Minibinder variants against the rat BCL10 CARD domain

The target is the CARD domain of rat B-cell lymphoma/leukemia 10.

Target sequence: LTEVKKDALENLRVYLCEKIIAERHFDHLRAKKILSREDTEEISCRTSSRKRAGKLLDYLQENPKGLDTLVESIRREKTQNFLIQKITD

Starting binder: SLQIERDMARLADPNISERDFEETAERAIRDLANRDPGNGKMESFLRLGLAVAIYQGMGPSDMQIMINFLQALAQN

Predicted complex (target, then binder):
């Protein structure tokens, strides 16, 4: 993997940590058996939203379906809250 | 490849619909993942980025960020 790809993926991780609110996804991830209650407690112990999102991503990267299930959770959230209401400029 | 370049041009279209943007970006991600088939984490990571940009998304600036990531990876 080239250094350009590594840099791009690292920048993407930073973007994800800025945007993902980890605790919004705990219920779905537990329902799909991706995280245990103990996992969510360990993630919740991080002191900032960026650190919680980072810890979440670390857990999910080790599970074959982990990241894909988070994608599913984000798509479901679209139908349940104001993220869908944002108007493109 | 020519397909990736066509996809990047389509993503840059200011009139592209959200659905067409997502479909085009997903194809680009799949093509980039196929260039490096031993890196399944990259494909999943890129799909997560796309979902955040679109569904949690803050509009055209988030789409542009995703375009920038895809362009950087395509220059391999």
């Amino acid at each position: 993997l080239t250094e350009v790809k590594k840099d791009a993926l690292e920048n993407l991780r930073v973007y994800l940590c800025e945007k993902i609110i980890a605790e919004r996804h705990f219920d779905h991830l537990r329902a799909k058996k991706i995280l245990s209650r103990e996992d969510t407690e360990e993630i919740s112990c991080r002191t900032s939203s960026r650190k919680r999102a980072g810890k979440l991503l670390d857990y999910l990267q080790e599970n074959p379906k982990g990241l894909d299930t988070l994608v599913e959770s984000i798509r479901r959230e679209k139908t349940q809250n104001f993220l869908i209401q944002k108007i493109t400029d | 490849s020519l397909q990736i370049e066509r996809d990047m041009a389509r993503l840059a279209d200011p009139n592209i619909s959200e659905r067409d943007f997502e479909e085009t970006a997903e194809r680009a991600i799949r093509d980039l993942a196929n260039r490096d088939p031993g890196n399944g984490k990259m494909e999943s990571f890129l799909r997560l980025g796309l979902a955040v940009a679109i569904y949690q998304g803050m509009g055209p600036s988030d789409m542009q960020i995703m375009i920038n990531f895809l362009q950087a990876l395509a220059q391999n």

All structures and outcomes here are computed rather than measured, so real binding may differ.

Trial 1. Put simply, M to Y at position 42 leaves the binder's predicted hold just as it was. Both side chains rest on target L9 from binder helix 3. Binder N39 and L46 pick up target K5 and L9 respectively, without apparent benefit. The starting binder remains the parent.

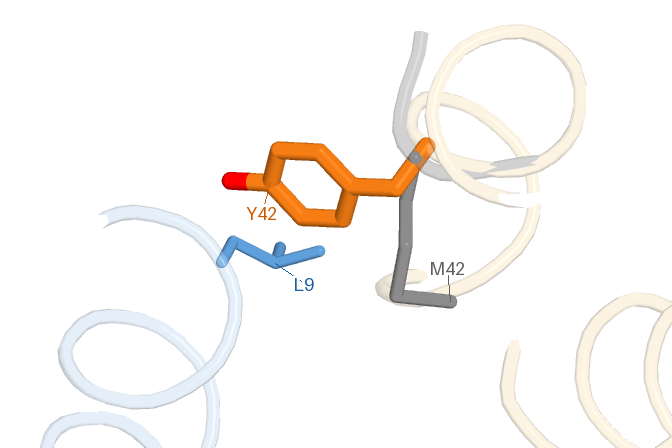
M to Y at position 42 beside target L9, with the old side chain gray, the new one orange and target residues blue. These views use one predicted model apiece and draw its polar contacts as dashes; the text goes by what most predictions agree on, which may be fewer bonds.

Trial 2. With F to W at position 69, modelled binding is about as strong as in the parent. On helix 4, the larger ring keeps target L12 and Y15 and trades N11 for A8, while binder D62 loses its hydrogen bond to target Y15. Extra bulk seems tolerated but unrewarded, and F stays.

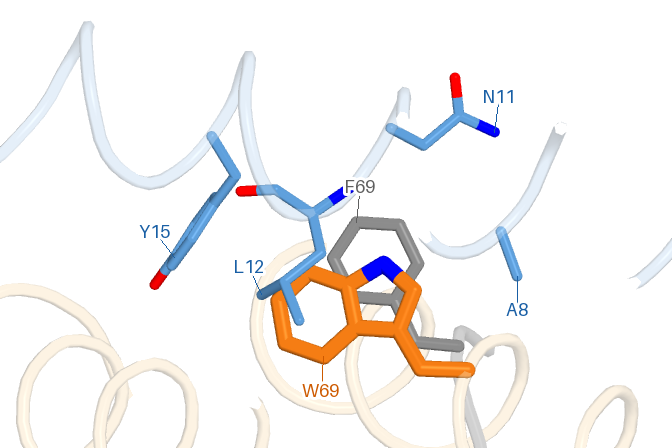
F to W at position 69, with target A8, N11, L12 and Y15.

Trial 3. The binder is altered by P to Y at position 60, and its expected grip stays about the same. Neither residue makes lasting contact with the target from this spot on helix 4, which probably explains the indifference. The parent stands.

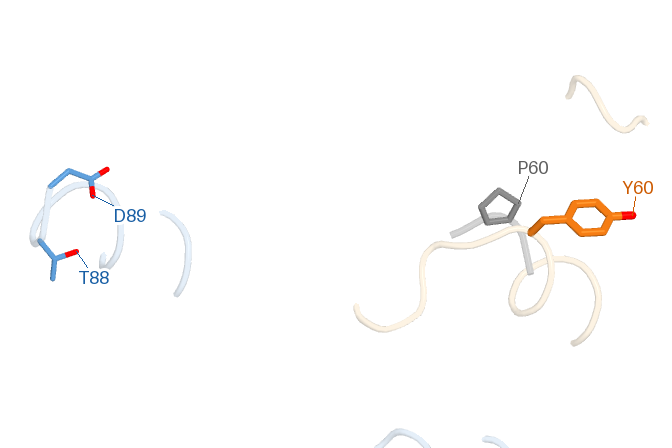
P to Y at position 60, with target T88 and D89.

Trial 4. Predicted affinity after A to V at position 53 and G to S at position 59: improved. On helix 3, alanine only grazes target Y15, whereas valine settles against it. Loop position 59 has no stable contact either way. Binder E18 also gains a salt bridge to target K78. Better coverage of the tyrosine is a plausible reason, but neither swap is tested alone. Both enter the parent.

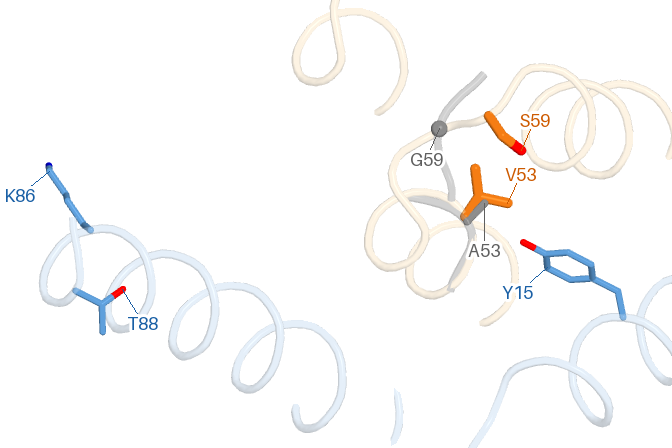
A to V at position 53 and G to S at position 59, with target Y15, K86 and T88.

Trial 5. Computationally, the binder carrying L to E at position 48 binds far worse than the parent. This helix 3 leucine nestles among target L16, I20, L70 and V71. Glutamate occupies much the same greasy patch, and burying its charge away from water is the likely cost. Leucine stays.

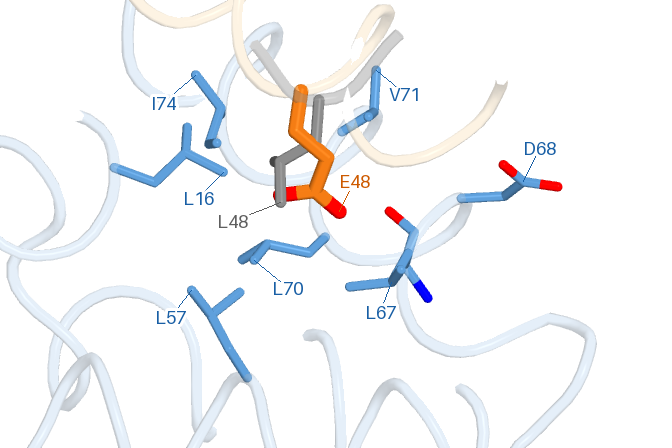
L to E at position 48, with target L16, L67, L70 and V71.

Trial 6. For Q to D at position 56, the predicted call is that it probably reduces binding. On helix 3, glutamine lies against target K19, and aspartate makes a salt bridge with it. That sounds attractive, but exposed charge pairs often earn little because water competes for them. The contacts offer no clear cause for a drop, and the swap is left out.

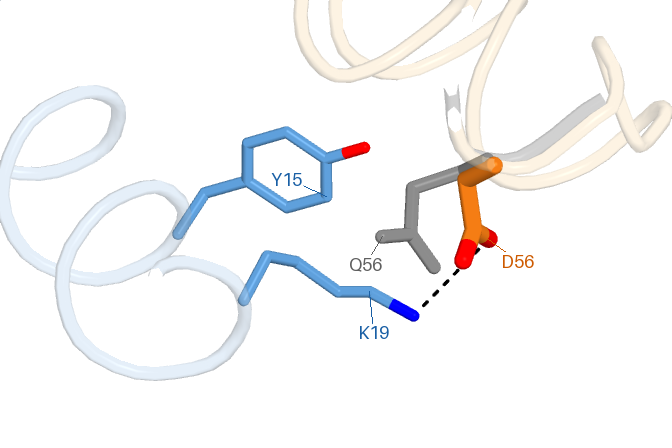
Q to D at position 56, with target Y15 and K19.

Trial 7. F to E at position 45 plus A to K at position 72 is expected to make the binder stick less tightly. The helix 3 phenylalanine spreads across target L9, L12, R13, L16 and L67, while glutamate only hydrogen bonds to Q61. The new lysine on helix 4 leans on target A8, which alanine just brushed. Salt bridges to target R75 and K78 also vanish. Lost hydrophobic cover is the natural suspect, though the swaps cannot be separated. Neither is kept.

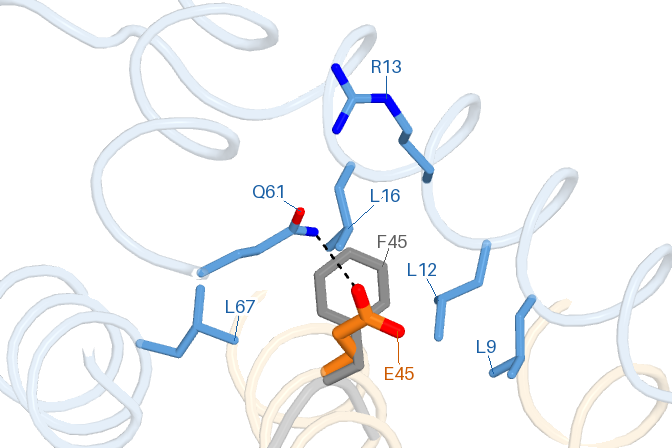
F to E at position 45, with target L9, L12, R13, L16, Q61 and L67.

Trial 8. In the variant with N to A at position 76, computed binding roughly matches the parent's. The binder's last residue goes from skimming target L1 to resting on V4. This loop end seems to matter little, and asparagine stays.

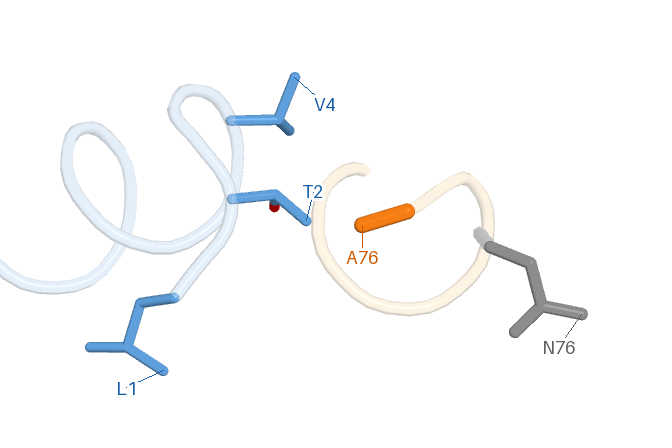
N to A at position 76, with target L1, T2 and V4.

Trial 9. The binder takes R to K at position 19 and F to L at position 45, and its predicted grip loosens. Position 19, on helix 2, has no regular partner on the target in either form. Binder L45 is hydrophobic but only skims the target leucines that phenylalanine covered. This suggests the site needs reach as well as greasiness, although the other swap may contribute. The parent is unchanged.

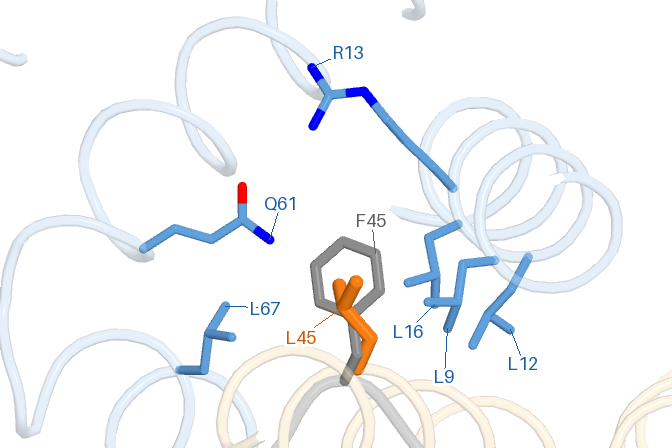
F to L at position 45, with target L9, L12, R13, L16, Q61 and L67.

Trial 10. Modelled affinity after E to W at position 22 and Q to A at position 56: reduced. Glutamate on helix 2 forms a salt bridge with target R75, which tryptophan hardly reaches. Alanine still meets target K19, but binder D62 loses its hydrogen bond to target Y15. Either polar loss could matter, and both swaps are dropped.

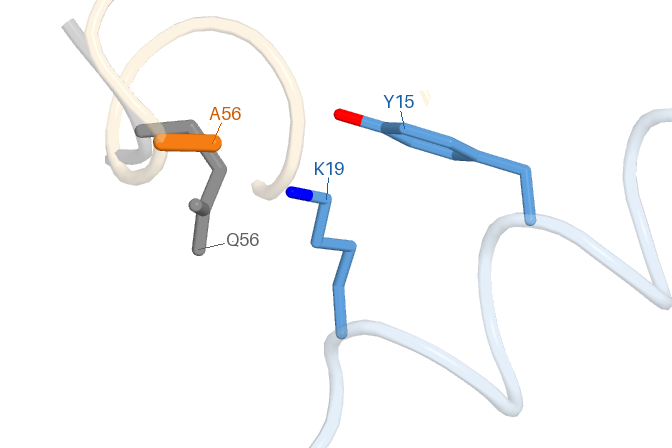
Q to A at position 56, with target Y15 and K19.

Trial 11. In the computation, the binder with E to D at position 18 and R to E at position 19 compares unfavorably with the parent. The shorter aspartate loses the salt bridge to target K78, and position 19 still makes no lasting contact. Binder E22 and E26 also let go of target R75, so the pair may unsettle charge pairing along helix 2. Neither carries forward.

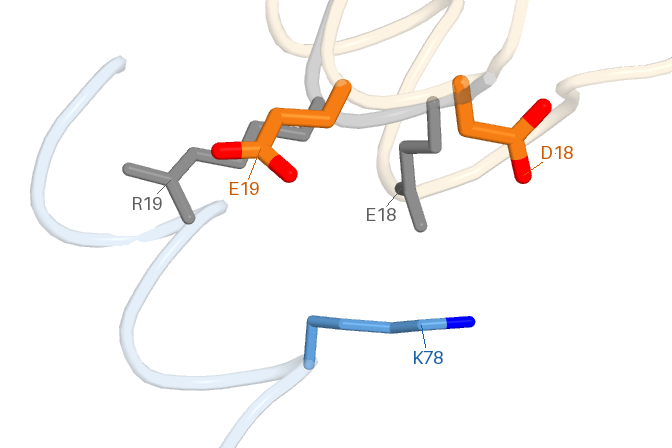
E to D at position 18 and R to E at position 19, with target K78.

Trial 12. The prediction for F to I at position 69 is slightly enhanced binding. In this parent the ring touches target A8 and L12. Isoleucine keeps only L12, while binder L73 gains target L9. A smaller side chain may let helix 4 seat a little better. This becomes the parent.

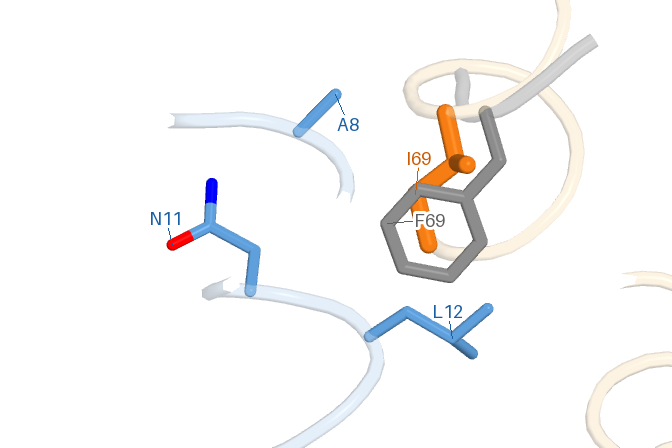
F to I at position 69, with target A8, N11 and L12.

Trial 13. Put simply, S to Q at position 44 with V to A at position 53 is predicted to make the binder stick slightly more tightly. On helix 3, serine hydrogen bonds to target D68, whereas the longer glutamine reaches the backbone of target P64. Both touch target L67. The restored alanine now sits against target Y15, so that contact does not require valine. Binder F45 shifts from target L9, L12 and R13 toward Q61, and binder L46 takes over target L12. Neither swap can claim the gain alone, and both enter the parent.

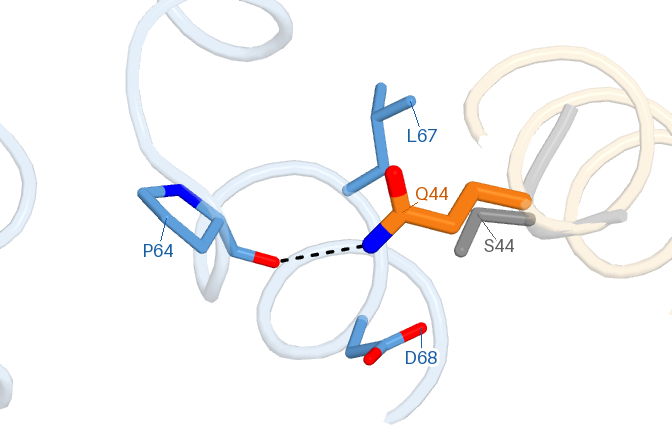
S to Q at position 44, with target P64, L67 and D68.

Trial 14. With Q to S at position 44 and I to T at position 69, expected binding is about as strong as in the parent. Serine returns to target D68, and threonine keeps target L12 but loses N11. Binder F45 regains target L9, L12 and R13 while leaving Q61 and L67. The two arrangements look comparable, and the parent stays.

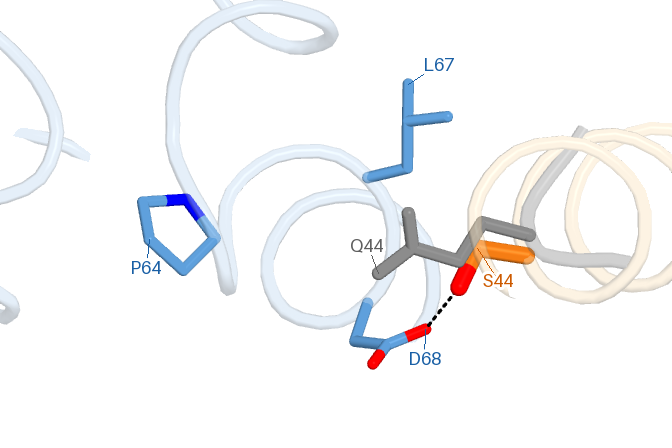
Q to S at position 44, with target P64, L67 and D68.

The best design overall is the one from trial 13: SLQIERDMARLADPNISERDFEETAERAIRDLANRDPGNGKMEQFLRLGLAVAIYQGMSPSDMQIMINILQALAQN

It differs from the start by S to Q at position 44, G to S at position 59 and F to I at position 69. It is predicted to bind far better than the start, with a confidently modelled interface.

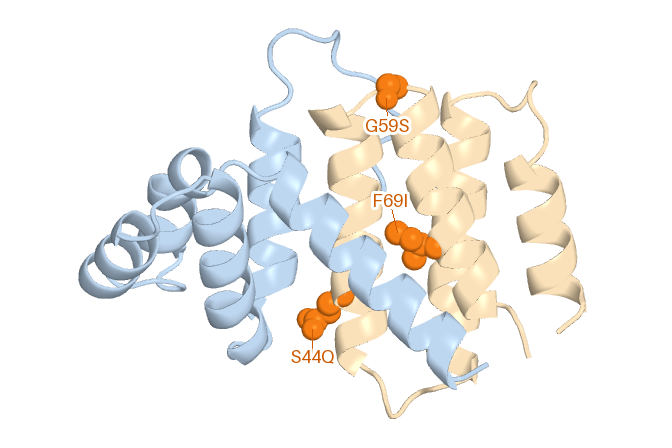
The final complex, with the target pale blue, the binder pale orange and side chains that differ from the start as orange spheres.

For this target, the predictions favor a hydrophobic face on binder helix 3. That means leucine at position 48 against target L16, L70 and V71, and apparently a large aromatic at position 45. Binder V52, I65 and L73 extend the nonpolar surface, though none is varied here. At position 69, facing target L12, isoleucine has a slight edge over phenylalanine. Position 53 accepts alanine or valine, and position 44 accepts serine or glutamine as a hydrogen bond partner.

Around that core, the predictions favor keeping glutamates at positions 18 and 22, near target K78 and R75. That evidence is softer, since it comes from paired swaps and those salt bridges are not among the final contacts. Above all, they argue against a buried charge at position 48, then against a charged or smaller residue at position 45, and probably against aspartate at position 56.